# Side-chain replacements in a nanobody against a FeoA-like protein

The target was the ferrous iron transporter FeoA-like domain-containing protein.

Target sequence: MTPLSFLNEGTRARITRVTGGRSVLAKLMAIGLVPGSELKVIRNQMAGPLIVAVGDTQLALGRGLAMKILVEVE

Starting nanobody, numbered sequentially along the chain: EVQLVESGGGLVQAGGSLRLSCAASGFTVSSNDMGWYRQAPGKQRVVVASILSSGETFYPDSVKGRFTISRDNAKNTVYLQMNSLKPEDTAVYYCAKEDNGFGDNNHWGQGTQVTVSS

Here is the predicted structure of the unmutated complex.
Amino acid sequence: MTPLSFLNEGTRARITRVTGGRSVLAKLMAIGLVPGSELKVIRNQMAGPLIVAVGDTQLALGRGLAMKILVEVE
Amino acid sequence: EVQLVESGGGLVQAGGSLRLSCAASGFTVSSNDMGWYRQAPGKQRVVVASILSSGETFYPDSVKGRFTISRDNAKNTVYLQMNSLKPEDTAVYYCAKEDNGFGDNNHWGQGTQVTVSS
């Protein structure tokens, strides 16, 4: 189990846990990310947000928010 | 104003150790998620350690067991203890304050060079 922000581009993963309390969880739920969600890292560069694909949708996540999303690599 | 100042880098032989320091001002280290990143020449900057405000720590497999992130709340400082250094660890190392927003930028220090000779 590792933070989403650690993953290399192209890695597929499943969300296992979200840290940072109910306010962080609410932010993620509002954009469709919950424990059990599957995603693929599209872009992970330090100068901008982490970009992930969830199904046919791409989402931008701030790096600190991505640090609170713990995943299992598949 | 948020400021991060890294120090402790240098030249070290393979198998050696270094301890990096990141002195922070303008915010409280213990109330934030903090990270250490590195950037080797021609490569993108990648995370090598994080410590959440909870105290929970994480490492990528490439450094797990060799690197340890810690903090000293009284000094408002984050550390990276690097043991069993390899030439592949040669990079500029950056301290970061992690942002919690969508699409925001982290705050970064100026970086400190670590060079590991074989």

All structures and outcomes here were computed, and none was checked by experiment.

## The CDR3 backbone and the CDR2 face

The first mutant carried G to S at position 101 in CDR3, where the glycine made a backbone hydrogen bond with the target's G62. Predicted binding was essentially unchanged, so the starting design remained the parent. The serine only grazed target L65, and both the G62 bond and binder F58's contact with target L70 disappeared, with no evident cost.

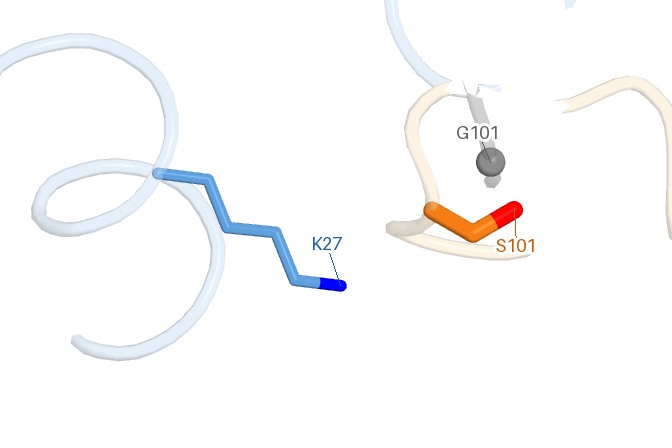
G to S at position 101 near target K27, with the old side chain gray, the new one orange and the target blue. The close-ups each come from a single predicted structure, whose polar contacts are dashed; only those that persist from model to model count as bonds in the text.

G to S at position 101 was then paired with L to M at position 52, a CDR2 residue that brushed target T19 and M67. The pair came out level with the parent in the prediction. The methionine settled against target M67, while the serine again lacked the backbone bond. Neither was kept.

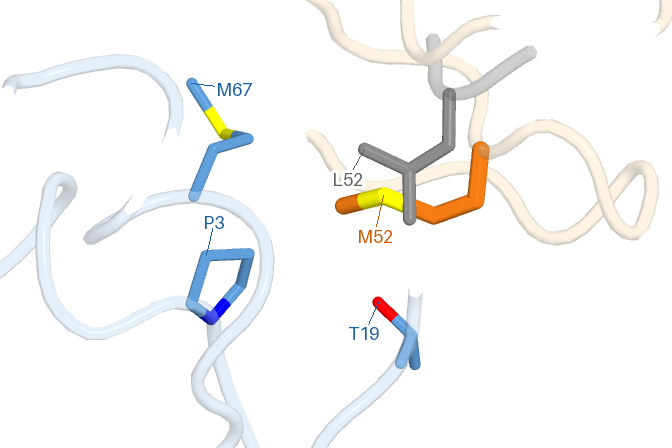
L to M at position 52, with target P3, T19 and M67.

Next came D to H at position 33 and F to I at position 58. Binder D33, in CDR1, formed a salt bridge with target K68, and F58, in CDR2, lay against target P3, F6 and L70. Predicted affinity was far lower. The mutant could not be placed reliably, so either the lost charge or the lost aromatic ring may have been responsible.

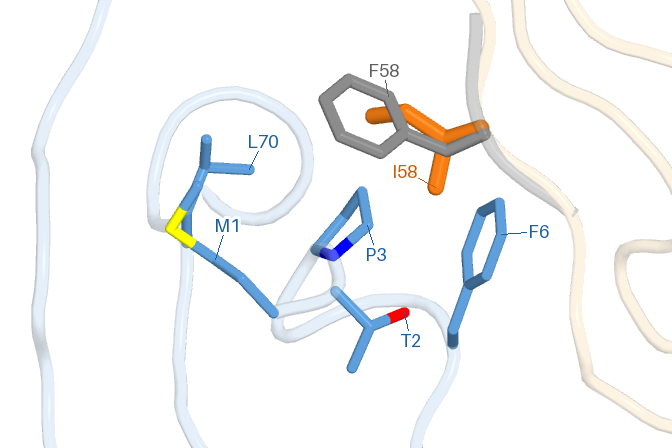
F to I at position 58, overlaid on the parent's pose near target P3, F6 and L70.

## The helix around target G64 and M67, and the patch around F6

Another mutant combined F to Y at position 58, on that same hydrophobic patch, with E to Y at position 98, where the CDR3 glutamate rested on target G64 and M67. The modelled interaction got weaker. No dependable binding geometry emerged, leaving it unclear whether the added hydroxyl at 58 or the bulk at 98 was to blame.

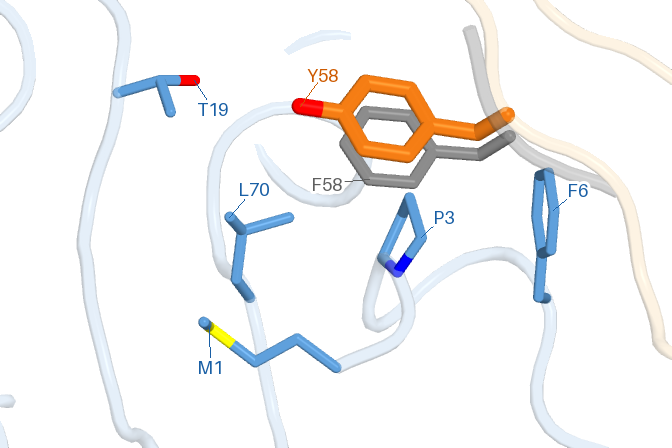
F to Y at position 58 beside target P3, F6 and L70.

E to H at position 98 was made alone, again replacing the glutamate over target G64 and M67. This mutant came out ahead in the prediction and became the parent. The histidine touched the same residues, so the contacts did not explain the gain. A compact, largely neutral ring may simply fit better against the helix surface that glycine leaves exposed.

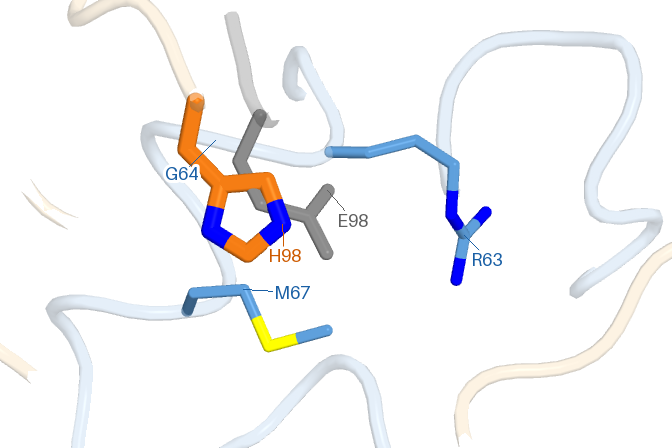
E to H at position 98, with target R63, G64 and M67.

H to A at position 98 was then combined with F to Y at position 102. The histidine covered target G64 and M67, while binder F102 nestled among target K27, I31, L61 and L65 and made a backbone hydrogen bond with G62. Predicted binding was sharply reduced, and the complex was too uncertain to interpret. Alanine plausibly left the helix uncovered, though the tyrosine's share could not be separated.

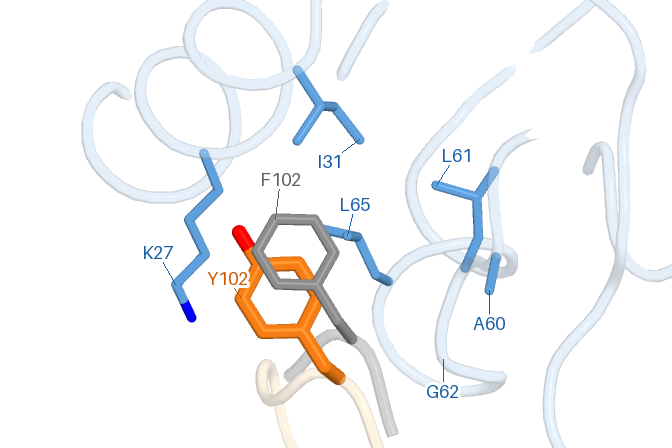
F to Y at position 102 among target K27, I31, L61 and L65.

In CDR2, L to F at position 52 accompanied F to W at position 58. The leucine leaned on target T19, and the phenylalanine on target P3, F6 and L70. Together the replacements were predicted to impair binding severely. There was no trustworthy placement, perhaps because two enlarged side chains crowded the same face.

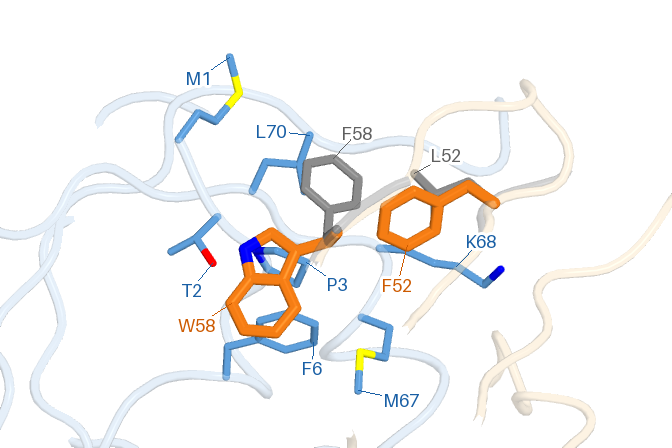
L to F at position 52 and F to W at position 58, overlaid on the parent's pose near target P3, F6, M67 and L70.

The next mutant had S to I at position 50 and N to D at position 106. The serine, in CDR2, touched target F6, and the asparagine, in CDR3, skimmed target R63 and G64. Predicted affinity was higher, and both replacements were carried forward. The isoleucine reached target P3, F6 and M67, probably filling out the hydrophobic patch. The aspartate made only glancing contact with target R63, although its charge may have suited that arginine. Contacts also shifted elsewhere, and neither replacement could be credited alone.

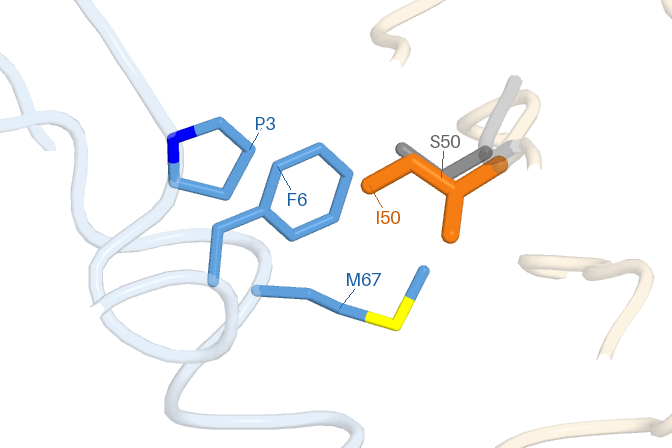
S to I at position 50, with target P3, F6 and M67.

## Around target K27, R63 and K68

L to I at position 52 came with N to S at position 100. The leucine now sat on target M67, and the CDR3 asparagine hydrogen-bonded to target K27 through backbone and also to K68. The modelled interaction got stronger, making this the parent. The isoleucine contacted target M67 and K68, and binder D106 gained a hydrogen bond to the backbone of target G48, whereas the serine kept only faint contacts. The new packing and bond may have outweighed the lost bonds.

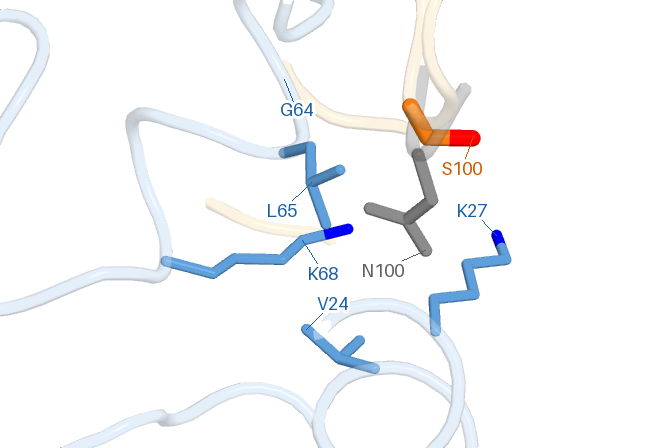
N to S at position 100 near target K27, G64, L65 and K68.

Two reversions followed, S to N at position 100 and D to N at position 106. The serine lay loosely by target K27, G64, L65 and K68, and the aspartate held the backbone of target G48. This mutant fell far behind in the prediction and had no reliable pose. Losing the negative charge near target R63 might have mattered, but earlier parents had carried both asparagines, so the effect seemed to depend on context.

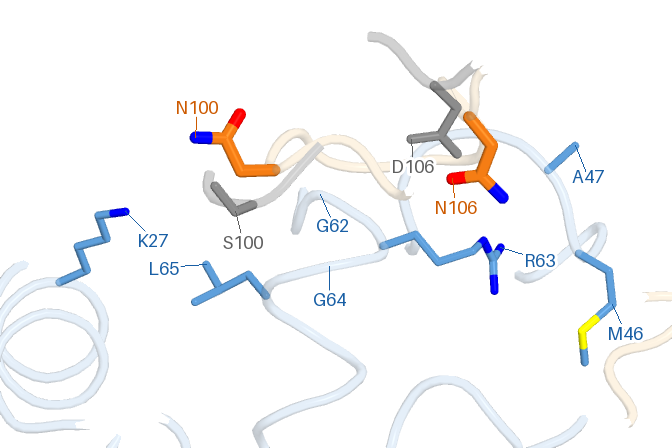
S to N at position 100 and D to N at position 106, overlaid on the parent's pose near target K27, R63 and L65.

S to N at position 100, replacing the same loosely held serine, was also tried with G to S at position 101, whose backbone bonded to target G62. Predicted binding was improved, and both were kept. The asparagine recovered its bonds to target K27 and K68 and rested against L65, while binder S101 and F102 both made backbone bonds to target G62. Since serine at 101 had been neutral earlier, the gain probably reflected how the loop sat as a whole.

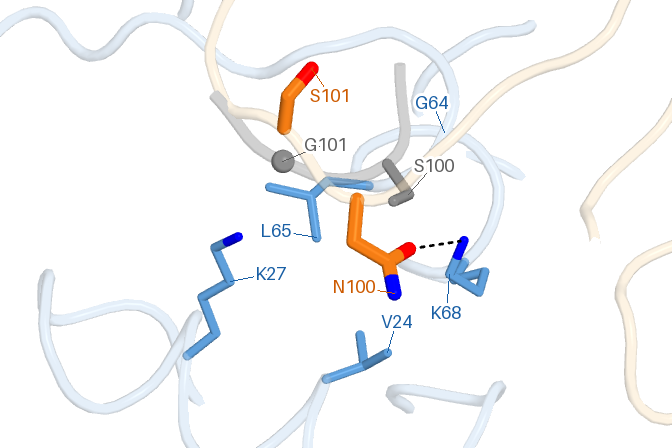
S to N at position 100 and G to S at position 101, with target K27, G64, L65 and K68.

## The pocket by target I31 and the edges of the site

S to A at position 101 was joined by F to W at position 102. Both old residues bonded to the backbone of target G62, and the phenylalanine occupied the pocket of target K27, I31, L61 and L65. The modelled interaction got much weaker. The tryptophan kept those contacts and added target L28, but the alanine lost its backbone bond, and binder I52 and H98 let go of target K68 and G64, respectively. The larger ring may have displaced the loop, though the alanine could also have contributed.

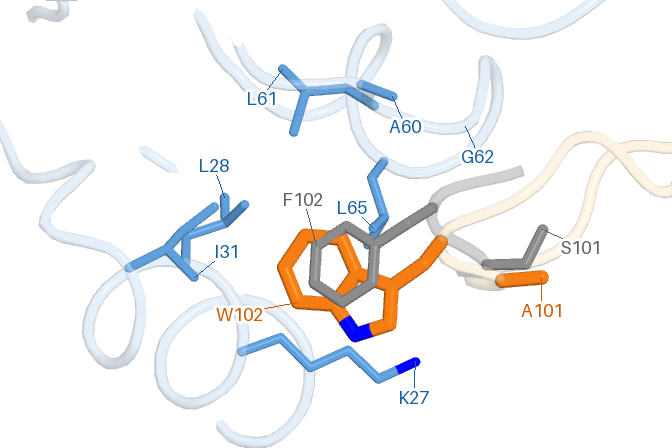
S to A at position 101 and F to W at position 102 among target K27, L28, I31, L61 and L65.

D to Y at position 106 replaced an aspartate that now lay against target R63. Predicted affinity was much lower, with no credible arrangement of the complex. A bulky ring probably fitted poorly where the smaller asparagine and aspartate had been accommodated, and any attraction to the arginine's charge would have diminished.

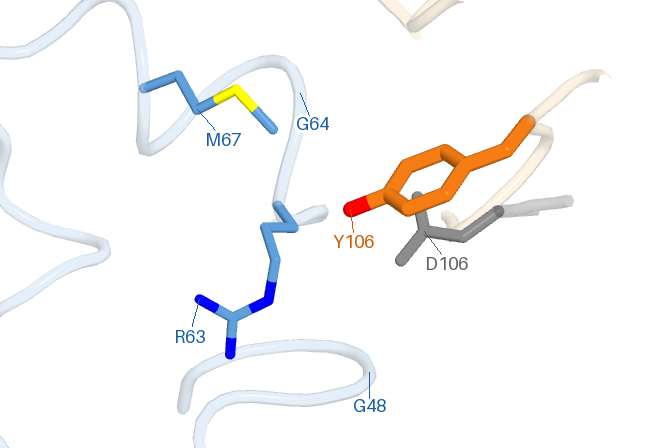
D to Y at position 106 near target G48, R63, G64 and M67.

F to Y at position 58 and F to Y at position 102 added hydroxyls to the rings on the target's F6 patch and in its I31 pocket. Predicted binding was about the same, and the parent was retained. Both rings kept most or all of their packing, and binder Y102 hydrogen-bonded to the backbone of target K27. This tolerance suggested that position 98 had caused the earlier losses involving these tyrosines, although the parents differed.

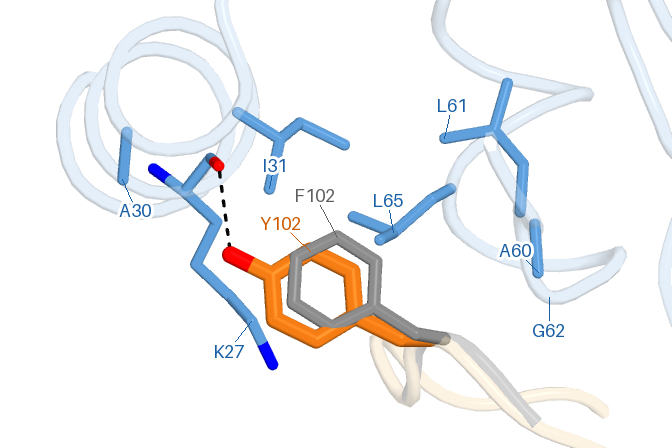
F to Y at position 102, with target K27, I31, G62 and L65.

Another mutant carried S to D at position 101 and D to G at position 104. The serine shared a backbone bond with target G62, and the aspartate touched target G48. The pair was predicted to impair binding. The G62 bond survived, while the glycine merely brushed target P49 and binder H98 lost target G64, though other contacts formed. A looser loop or the relocated charge could have been the cause.

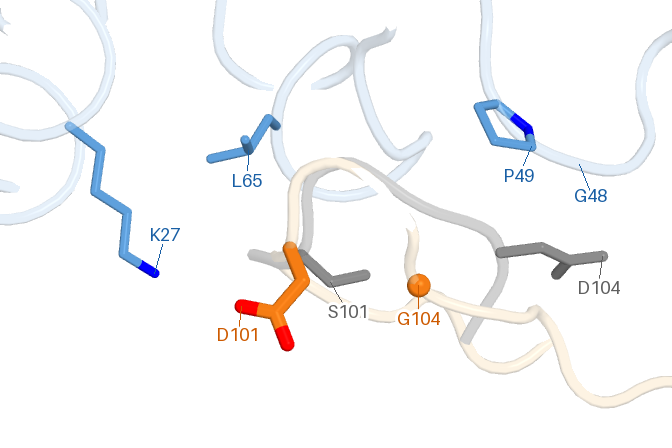
S to D at position 101 and D to G at position 104 near target K27, G48, P49 and L65.

I to Y at position 52 was combined with S to N at position 101. The isoleucine lay against target T19 and K68, and the serine bonded to target G62. In the prediction this mutant came out far behind. The tyrosine packed against target M67 and bonded to its backbone, but the asparagine lost the G62 bond, binder E56 lost its bond to target T19, and CDR3 packing on target L61 and L65 thinned. Either larger side chain may have pushed its neighbours out of place.

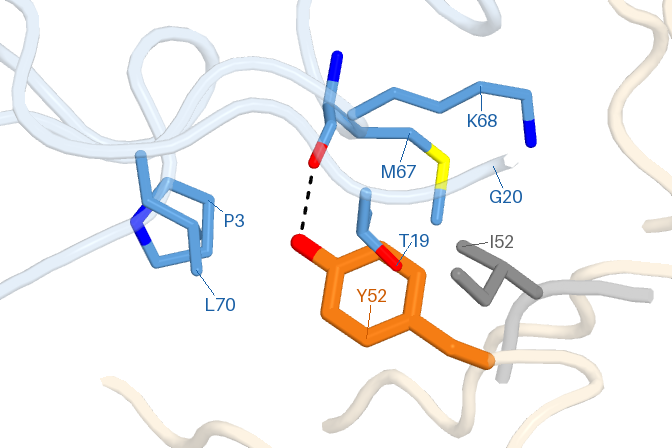
I to Y at position 52 beside target T19, M67 and K68.

I to L at position 51 and Y to L at position 59 altered CDR2 residues that scarcely reached target M67 and F6, respectively. Predicted affinity hardly moved, and neither was adopted. The leucines were just as peripheral, which probably explained the indifference.

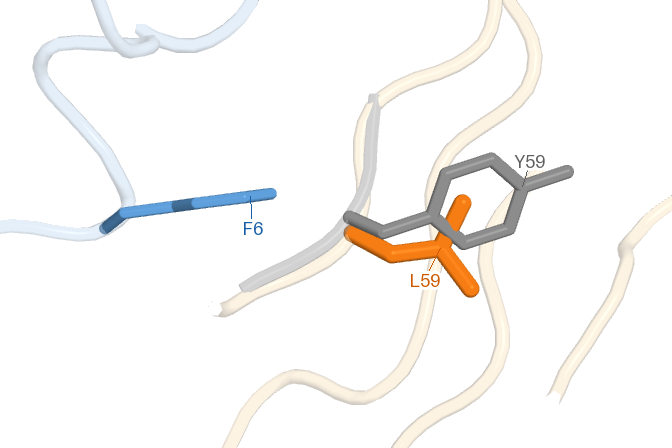
Y to L at position 59 near target F6.

## What the target wants from a binder

The best design carried I50, I52, H98, S101 and D106 in place of the starting residues, and its predicted affinity was far higher than the starting nanobody's.

Its sequence: EVQLVESGGGLVQAGGSLRLSCAASGFTVSSNDMGWYRQAPGKQRVVVAIIISSGETFYPDSVKGRFTISRDNAKNTVYLQMNSLKPEDTAVYYCAKHDNSFGDNDHWGQGTQVTVSS

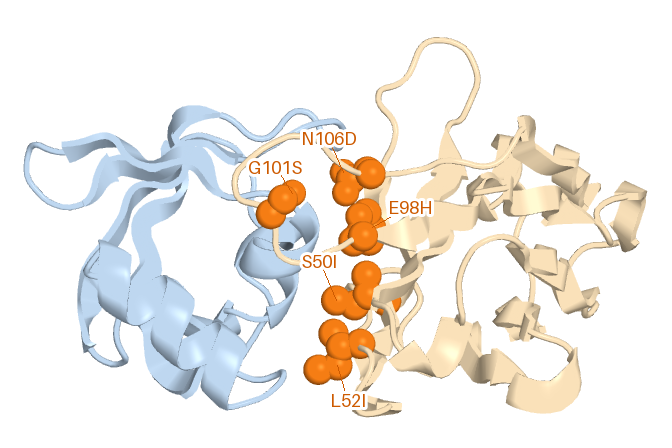
The whole final complex, with the target pale blue, the binder pale orange and side chains that differ from the start as orange spheres.

The predictions favored hydrophobic cover for the target's P3, F6, M67 and L70, supplied by binder I50 and F58 with framework V47 and P60, and an aliphatic residue at position 52 alongside. Binder D33 and E56 flanked this patch with salt bridges to target K68 and R17, though neither was tested alone.

In CDR3, they favored histidine at 98 against the target helix, asparagine at 100 together with serine at 101, and backbone bonds to target G62. Phenylalanine or tyrosine at 102 suited the pocket by target I31, and aspartates at 104 and 106 suited the edge at target G48 and R63.

Extra bulk was the main thing to avoid. Mutants with tryptophan at 58 or 102, an aromatic ring at 52, or tyrosine at 98 or 106 all had lower predicted affinity, as did those that removed the charge at 33, the ring at 58 or 98, or the side chain at 104. Of these, only tyrosine at 106 was isolated, so the other warnings rest on paired replacements.